Designing an antibody against a helix-turn-helix domain

A protein surface that mixes opposite charges poses an awkward chemical problem: polar groups give up water when they are covered, so a binder must offer them suitable partners. The site considered here, on a helix-turn-helix domain protein from Eubacteriaceae, combined acidic, basic and nonpolar side chains, mostly on helices. All structures and binding effects described here, however plausible, were predicted and not measured.

Target sequence: MKEKSPSVWDIITPMEAAELLHMSRNSIYKLIHSDNTFPAVQAGNKWLIYKAKIPDWFEQKMACKQRHV

Starting antibody Fv: VH: EVQLQQSGADLVKPGASVKLSCTASGFSIYGYFMHWVKQRPEQGLEWIGRILAKYGSTKYDPKFQGKATITTDTSSNTAYLQLSSLTSEDTAVYYCASEENDTTIGMDYWGQGTSVTVSS VL: DIQMTQSPASLSASVGETVTITCRASGNIDFFLAWYQQKQGKSPQLLVYSASNLADGVPSRFSGSGSGTQYSLKINSLQPEDFGSYYCQHYSDEPYTFGGGTKLEIK

The two are predicted to dock like this:
């Protein structure tokens, strides 16, 4: 039995992120590989996503892309 | 050891509903996609749909929209497939399969299958 | 929705031969392709994931390859236990879909 350490960052998988963001598996992996500012790190053969950082990432993208009226 | 144990064979009448079960041991379904796959006699495999138990979110092949309903009960570590308005086209073996919440590996554990026969 | 075209539908071969089964996707699936083996009367078993990675316990005579829309499963030096049905499946987007299957029989 392994105890799971608490995570301040709220780590999720790419498929969990896709589910929450309403994206396909293809789209979330393209995002991770194409945008190095997306809050994801690679650990071995797995990607780890910092769920808690996703809102900050959206704010940065909105500032860069300018909002439409 | 990881195992998916499915409910026993069903013989049902047209127009009825059936609810199949798939109980996991060796892991919690909470962190998994639980899939259902149909195989008609002497035919290939058809993906029905899946549920991500952590969020209760489902996706279905359009062919099974309105036919299939996938649910889970995390307290019993069980996934369910309900099939409604049964016809002879629903006669098949139904498999459950698990996919770890890691998007690079496919369905790596399969149940033994449940035979459903729809007859008058 | 992405559809998988698997060929051939059936294949006869002798023990010791090498065979190749192919799948074509109707759209780019970016290596999100699995191969399953199903022996008569049994559940399917995962052979290959991510197009080319062997599942645990799968003999090295199996190999997967491909990219984009074209994928192959190769079985070198067939053994008696390799006869059965094989299915490809994409999992790049939902719905997942299987190829039509290939029945591999002893010649």
């Amino acid at each position: 039995m392994k105890e799971k350490s608490p995570s301040v960052w709220d780590i999720i998988t790419p498929m969990e992120a896709a589910e929450l963001l309403h994206m396909s598996r293809n789209s979330i992996y393209k995002l991770i590989h194409s945008d190095n500012t997306f809050p994801a790190v690679q650990a071995g053969n797995k990607w780890l996503i910092y769920k808690a950082k996703i809102p900050d990432w959206f704010e940065q993208k909105m500032a860069c892309k300018q909002r439409h009226v | 050891e990881v195992q998916l144990q499915q409910s026993g064979a069903d013989l049902v009448k047209p127009g009825a509903s059936v609810k199949l079960s798939c109980t996991a041991s060796g892991f919690s379904i909470y962190g998994y996609f639980m899939h259902w796959v149909k195989q008609r006699p002497e035919q290939g495999l058809e993906w029905i749909g899946r549920i991500l138990a952590k969020y209760g979110s489902t996706k279905y092949d359009p062919k099974f929209q309105g036919k299939a309903t996938i649910t889970t009960d995390t307290s019993s570590n069980t996934a369910y497939l309900q099939l409604s308005s049964l016809t002879s086209e629903d006669t098949a073996v139904y498999y459950c399969a698990s996919e770890e919440n890691d998007t690079t590996i496919g369905m790596d554990y399969w149940g033994q299958g449940t035979s459903v026969t729809v007859s008058s | 929705d992405i559809q998988m075209t698997q060929s051939p539908a059936s294949l006869s071969a002798s023990v010791g031969e090498t065979v190749t089964i192919t799948c074509r996707a109707s759209g780019n699936i970016d290596f999100f392709l699995a191969w399953y083996q199903q022996k008569q009367g049994k559940s399917p078993q995962l052979l290959v994931y991510s197009a080319s990675n062997l599942a645990d316990g799968v003999p090295s005579r199996f190999s997967g390859s491909g990219s984009g829309t074209q994928y192959s499963l190769k079985i070198n030096s067939l053994q008696p236990e390799d006869f059965g049905s094989y299915y490809c499946q994409h999992y790049s987007d939902e719905p997942y879909t299987f190829g039509g299957g290939t029945k591999l029989e002893i010649k």

Heavy- and light-chain residues carry the prefixes H: and L:, target residues carry none, and numbering is sequential along each chain. In the starting model, the heavy chain's CDR-H2 loop faced Glu16, Glu19 and Leu20, CDR-H3 reached Thr13, Met15, Arg25 and Lys46, and the light chain covered Ser24, Arg25, Asn26 and Tyr29. Each variant was built from and compared with the template, the best design up to that point.

The first edit, H:Glu99→Thr, replaced a CDR-H3 residue that formed a salt bridge with Arg25. The variant ranked lower. Its complex could not be modelled reliably, but a short, uncharged threonine cannot form that ion pair, which probably explained the loss.

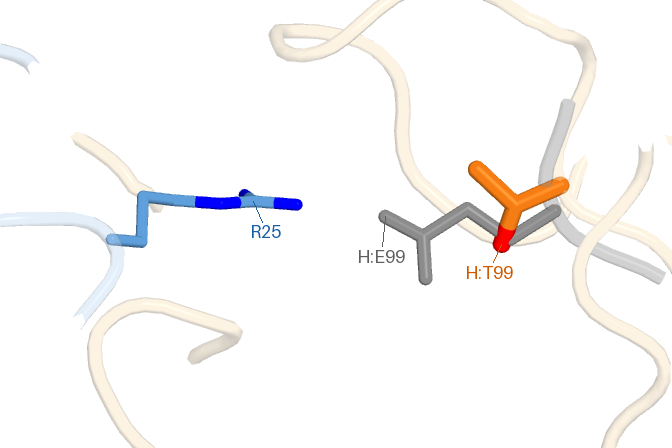
H:Glu99→Thr beside Arg25, with the old side chain in gray, the new one in orange and target residues in blue. Each close-up shows one of several predicted models, with close polar atoms joined by dashes; only those that persist from model to model count as bonds in the text.

L:Phe32→Val shrank a CDR-L1 side chain that lay against Arg25 and Tyr29. The edit was predicted to be neutral. The valine's contacts were uncertain, though the result suggested that a ring was not essential here.

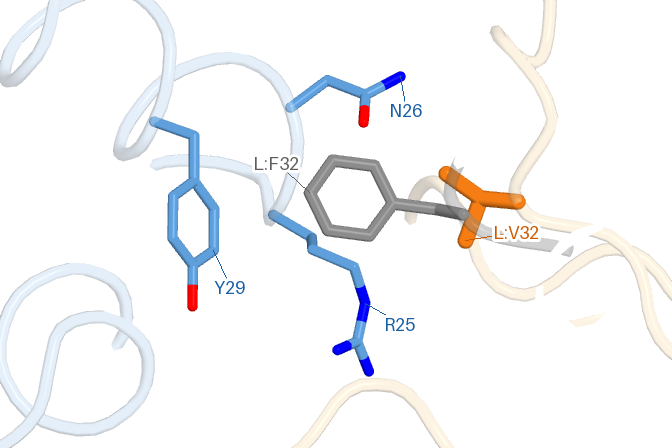
L:Phe32→Val with Arg25, Asn26 and Tyr29.

In H:Leu52→Ala/L:Asp30→Ser/L:Phe32→Ile/L:Tyr96→Phe, the original residues had respectively touched Glu19, hydrogen-bonded to Asn26, rested on Arg25 and Tyr29, and hydrogen-bonded to Arg25. Computed binding went down, and no dependable structure emerged. Trimmed side chains and a lost hydroxyl may have added up, but their effects could not be separated.

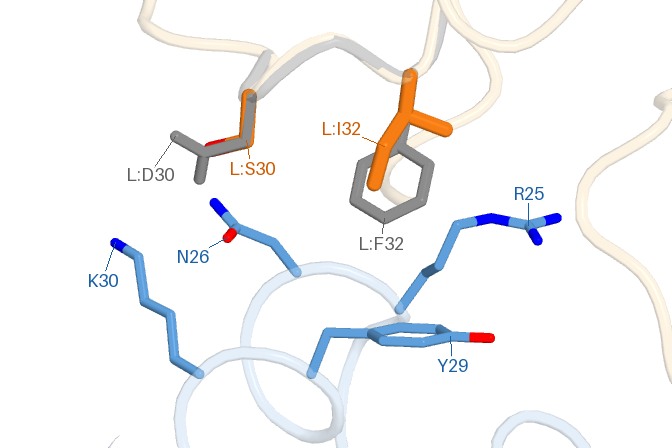
L:Phe32→Ile and L:Asp30→Ser, overlaid on the earlier design's pose, near Arg25, Asn26 and Tyr29.

Next came H:Phe33→Leu/H:Leu52→Ile/H:Tyr55→Gly/H:Thr103→Leu. H:Phe33 had touched Met15, H:Leu52 had touched Glu19, and H:Tyr55 had covered Glu16 and Leu20, while H:Thr103 met Met15 and made a backbone hydrogen bond with Arg25. This combination ranked lower, with its placement unresolved. Removing two rings and reshaping other side chains perhaps spoiled the fit against the helix bearing Met15.

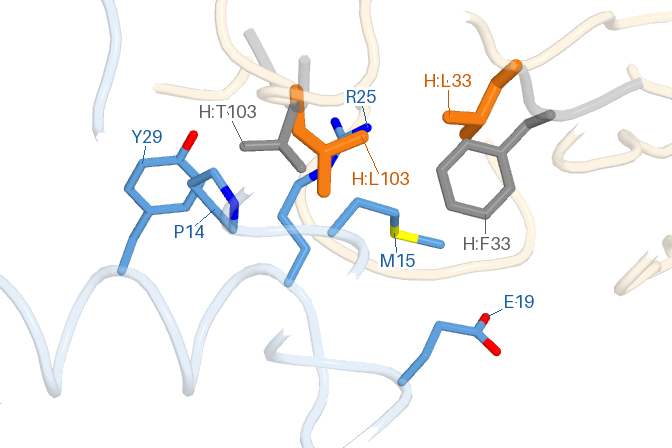
H:Thr103→Leu and H:Phe33→Leu around Met15, Glu19 and Arg25.

H:Tyr55→Lys exchanged the CDR-H2 ring over Glu16 and Leu20 for a long, positive side chain. Computed binding stayed about level. The lysine could not be placed with confidence, but its methylene groups might have replaced some of the ring's surface, and its charge would suit the nearby glutamates.

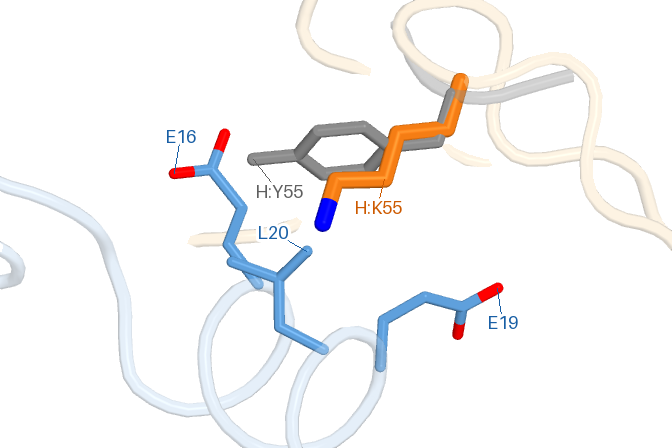
H:Tyr55→Lys, superimposed on the earlier design's pose, with Glu16, Glu19 and Leu20.

H:Tyr55→Ala cut the same ring, which bordered Glu16 and Leu20, down to a methyl group. This was predicted to be deleterious. Although the model was again uncertain, comparison with lysine suggested that the position needed a side chain long enough to reach the helix.

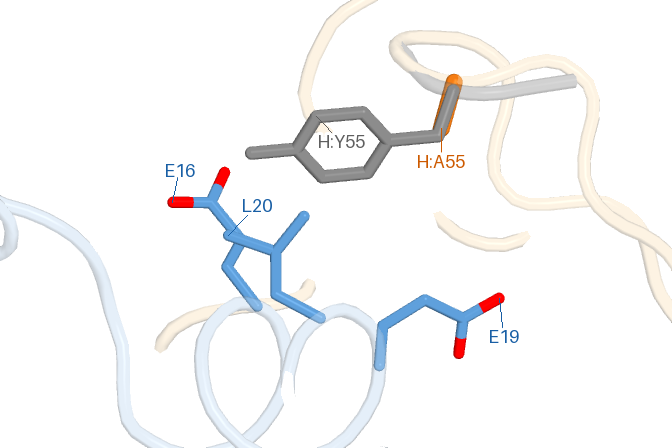
H:Tyr55→Ala, set on the earlier design's pose, facing Glu16, Glu19 and Leu20.

H:Lys54→Thr/H:Glu99→Val/L:Asp30→His/L:Asp93→Tyr altered four charged residues. The heavy-chain pair had formed salt bridges with Glu16 and Arg25, and the light-chain pair had contacted Asn26 and Ser24. The variant ranked lower and gave no trustworthy complex. Loss of the ion pairs was a likely contributor, consistent with the earlier edit at H:Glu99.

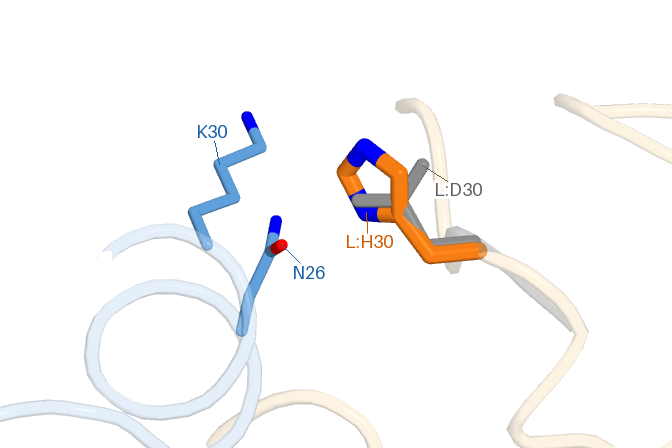
L:Asp30→His, overlaid on the earlier design's pose, near Asn26 and Lys30.

L:Tyr96→Ile put an aliphatic side chain in place of a CDR-L3 tyrosine that hydrogen-bonded to Arg25. Computed binding went up, and this variant became the template. The isoleucine made no persistent contact with the target, while H:Tyr55 now also touched Glu19. A small shift of the interface was possible, but the contacts did not clearly explain the gain.

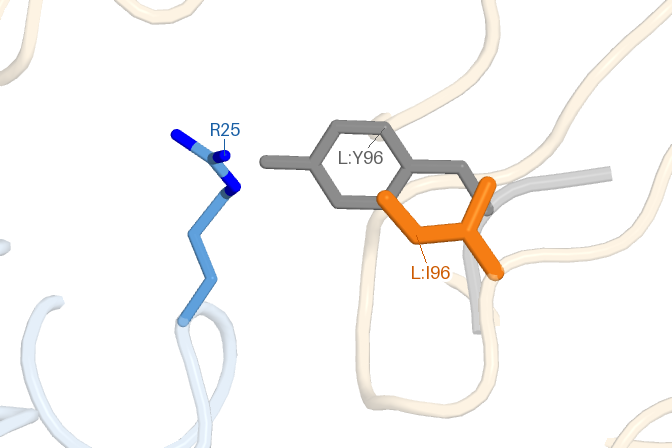
L:Tyr96→Ile next to Arg25.

H:Thr104→Asp introduced a negative charge at a CDR-H3 position that had rested against Tyr29. The edit was predicted to be beneficial and was carried forward. The aspartate kept that contact, hydrogen-bonded to Tyr29 and formed a salt bridge with Arg25. Its carboxylate probably helped by satisfying two neighbouring target groups at once, the phenolic hydroxyl and the guanidinium.

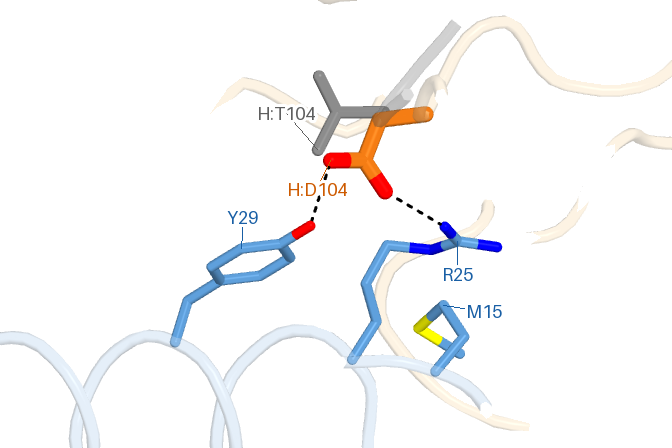
H:Thr104→Asp among Met15, Arg25 and Tyr29.

H:Ser57→Gly/H:Asn101→Ser/L:Tyr91→Pro/L:Ser92→Thr involved several hydrogen-bonding residues. H:Ser57 had bonded to Glu19, H:Asn101 to Thr13 and Glu16, L:Tyr91 to Arg25 through a backbone bond, and L:Ser92 to the main chain of Arg25 and Asn26. The variant ranked far lower, and its arrangement on the target was unclear. Glycine lacks the serine hydroxyl and proline could have distorted CDR-L3, though neither edit was tested alone.

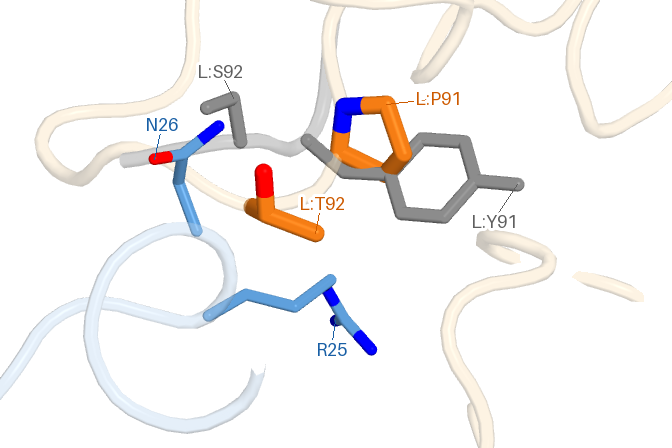
L:Ser92→Thr and L:Tyr91→Pro, placed on the earlier design's pose, with Arg25 and Asn26.

In H:Lys54→Arg/H:Tyr55→Thr/H:Glu99→Tyr/L:Asp30→Gln, the outgoing residues supplied, in order, a salt bridge to Glu16, cover for Glu16, Glu19 and Leu20, a salt bridge to Arg25, and a hydrogen bond to Asn26. Computed binding fell steeply, leaving no reliable model. The set shortened H:Tyr55 and removed the charge of H:Glu99, two kinds of change already unfavorable singly, so both plausibly contributed.

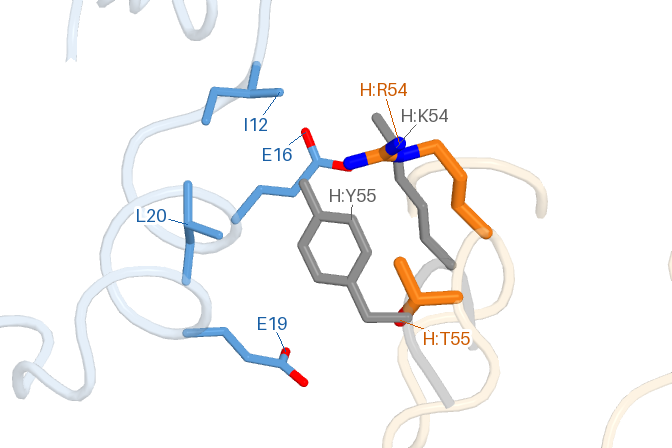
H:Lys54→Arg and H:Tyr55→Thr opposite Glu16, Glu19 and Leu20.

H:Tyr55→Phe removed just the hydroxyl from the ring lying across Glu16, Glu19 and Leu20. The ranking was essentially unchanged, and the template kept its tyrosine. Phenylalanine touched the same residues, implying that the side chain's reach and surface mattered more than its hydroxyl.

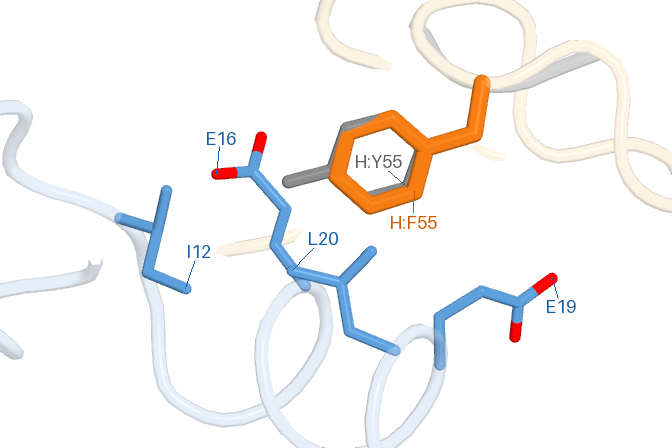
H:Tyr55→Phe against Glu16, Glu19 and Leu20.

The next variant was H:Tyr30→His/H:Lys54→Val/H:Ser57→Asp/H:Asp104→Asn. H:Tyr30 had no lasting target contact, but H:Lys54 paired with Glu16, H:Ser57 bonded to Glu19, and H:Asp104 engaged Arg25 and Tyr29. Together the edits were predicted to be strongly deleterious. No structure was dependable, but electrostatics offered a likely reason: two salt-bridging charges disappeared, and a new carboxylate occupied a position that had faced Glu19.

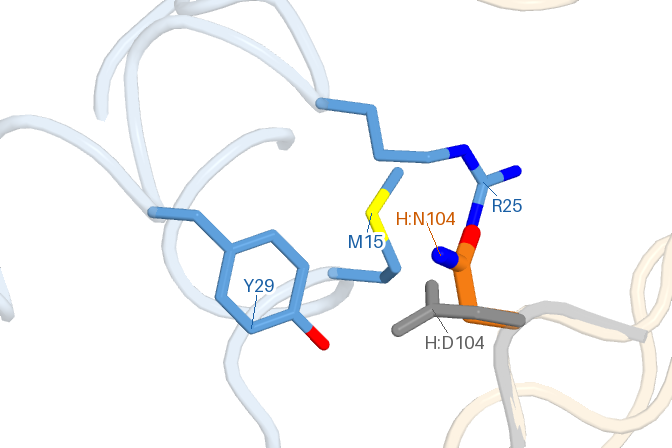
H:Asp104→Asn, superimposed on the earlier design's pose, with Met15, Arg25 and Tyr29.

L:Ser92→Asn enlarged a CDR-L3 residue whose backbone hydrogen-bonded to the backbones of Arg25 and Asn26. It ranked far lower. The asparagine retained the bond to Arg25 and made a side-chain hydrogen bond with Asn26, but the main-chain bond to Asn26 was gone. That exchange may have been costly in this template, although it hardly accounted for so large a drop.

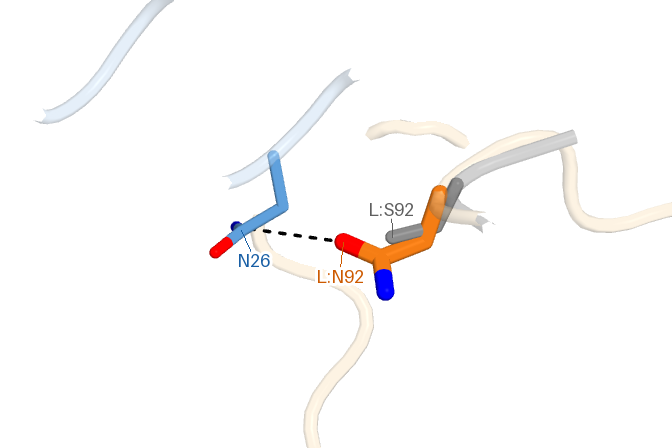
L:Ser92→Asn beside Asn26.

H:Tyr55→Phe/H:Ser57→Thr/H:Asn101→Thr/L:Ile96→Tyr changed the ring over Glu16, Glu19 and Leu20, the serine bonded to Glu19, the asparagine bonded to Thr13 and Glu16, and an isoleucine without a stable target contact. Computed binding rose, and all four edits entered the template.

H:Phe55 and H:Thr57 preserved their predecessors' contacts. H:Thr101 lay against Thr13 and Glu16, hydrogen-bonding to Thr13 through both side chain and backbone, and the restored L:Tyr96 bonded to Arg25 again. Meanwhile, L:Ser92 lost its main-chain bond to Asn26. A closer fit at Thr13 might have helped, but no edit could be credited alone: phenylalanine had been neutral by itself, and isoleucine had previously outranked tyrosine at L:96.

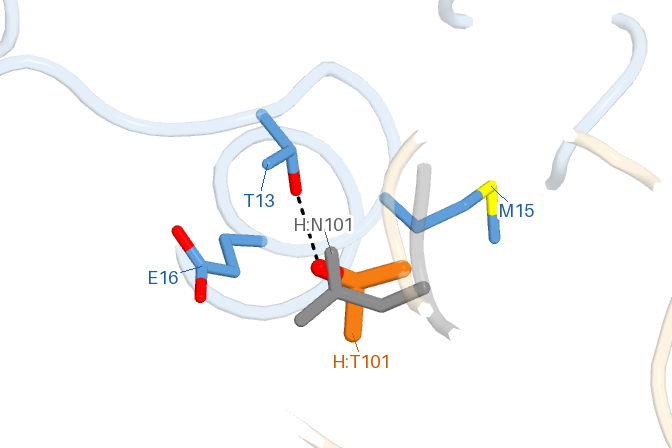
H:Asn101→Thr with Thr13, Met15 and Glu16.

In H:Tyr32→His/H:Ala53→Pro/L:Phe31→Ile/L:Ser92→Asn, only the serine had held a steady target contact, its backbone bond to Arg25. The variant ranked higher and became the template. L:Asn92 kept that bond, nestled against Asn26 and hydrogen-bonded to both its backbone and its side chain. The other new residues stayed clear of the target, and H:Leu52 lost a contact with Glu16.

The same asparagine had been strongly unfavorable earlier. One possible difference was that the serine's main-chain bond to Asn26 had already gone, leaving less to lose. The accompanying edits might also have reshaped the loops, so the gain belonged to the combination.

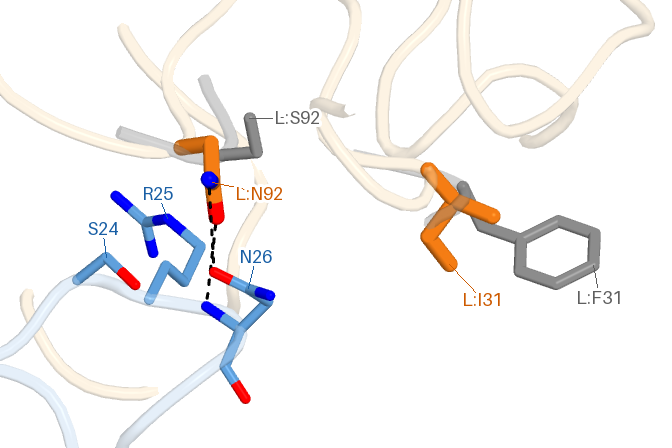
L:Ser92→Asn and L:Phe31→Ile near Ser24, Arg25 and Asn26.

H:Arg50→Tyr/H:Asp104→Met/L:Asp30→Tyr/L:Phe32→Leu replaced the salt-bridge partner of Glu19, the aspartate bonded to Arg25 and Tyr29, a residue touching Asn26, and the ring against Arg25, Asn26 and Tyr29. Computed binding went down sharply, and the binding mode was indeterminate. Uncharged replacements could not sustain either ion pair, which was probably a large part of the cost.

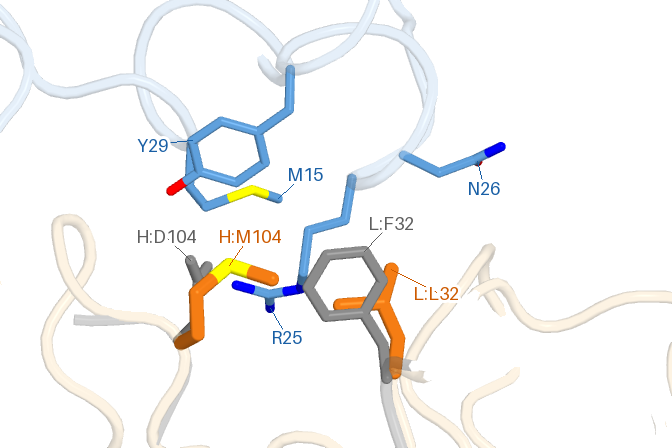
H:Asp104→Met and L:Phe32→Leu, overlaid on the earlier design's pose, around Arg25, Asn26 and Tyr29.

In H:Ser28→Thr/H:Tyr30→Thr/H:Glu100→Asp/L:Asn92→Asp, the heavy-chain residues had no consistent target contact in the template, whereas L:Asn92 bonded to Arg25 and Asn26. The set was predicted to be neutral and was not adopted. L:Asp92 kept the bonds to the target's backbone but lost the other contacts with Asn26, and H:Thr30 only grazed Glu16. Elsewhere, H:Thr101 gained a hydrogen bond to Glu16 while giving up some contact with Thr13 and its backbone bond to Met15; H:Leu52 gained contact with Glu16, and H:Asp102 with Lys46. These gains and losses perhaps cancelled.

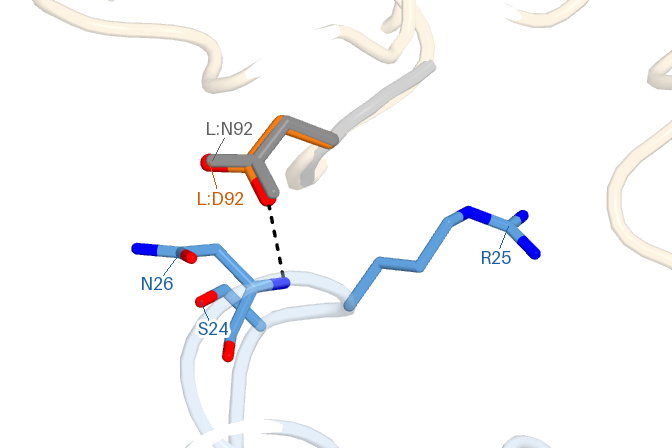
L:Asn92→Asp with Ser24, Arg25 and Asn26.

The best design overall therefore carried H:Tyr32→His/H:Ala53→Pro/H:Tyr55→Phe/H:Ser57→Thr/H:Asn101→Thr/H:Thr104→Asp/L:Phe31→Ile/L:Ser92→Asn, with L:96 back at its original tyrosine. It ranked far higher than the starting antibody, and its interface was predicted with moderate confidence.

Final antibody Fv: VH: EVQLQQSGADLVKPGASVKLSCTASGFSIYGHFMHWVKQRPEQGLEWIGRILPKFGTTKYDPKFQGKATITTDTSSNTAYLQLSSLTSEDTAVYYCASEETDTDIGMDYWGQGTSVTVSS VL: DIQMTQSPASLSASVGETVTITCRASGNIDIFLAWYQQKQGKSPQLLVYSASNLADGVPSRFSGSGSGTQYSLKINSLQPEDFGSYYCQHYNDEPYTFGGGTKLEIK

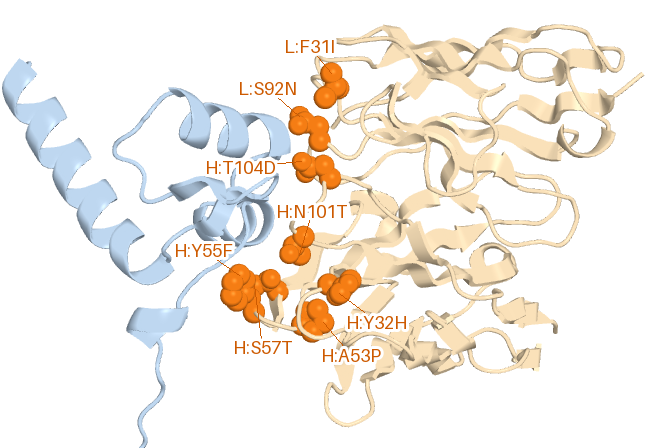
The whole final complex, with the target in pale blue, the binder in pale orange and side chains that differ from the start as orange spheres.

Taken together, the predictions favored a binder that answered each target charge and surrounded Arg25. Carboxylates at H:99 and H:104 paired with that arginine, the latter also bonding to Tyr29, and both preferences were supported by single edits. L:Tyr91 and the backbone of L:92 added hydrogen bonds to Arg25. The best model also paired H:Arg50 with Glu19, H:Lys54 with Glu16 and H:Asp102 with Lys46, although these were never tested individually.

Around the ion pairs, the predictions favored a long or aromatic side chain at H:55 over Leu20, and accommodated small hydroxyl-bearing residues at H:57 and H:101, facing Glu19 and Thr13. H:Phe33 covered Met15, while L:32 tolerated a smaller hydrophobic residue. The preferred side chains at L:92 and L:96 depended on the rest of the design. What the predictions argued against was removing salt-bridging charges, truncating H:55 and, on the weaker evidence of combined edits, placing an acid opposite Glu19 or a proline at L:91.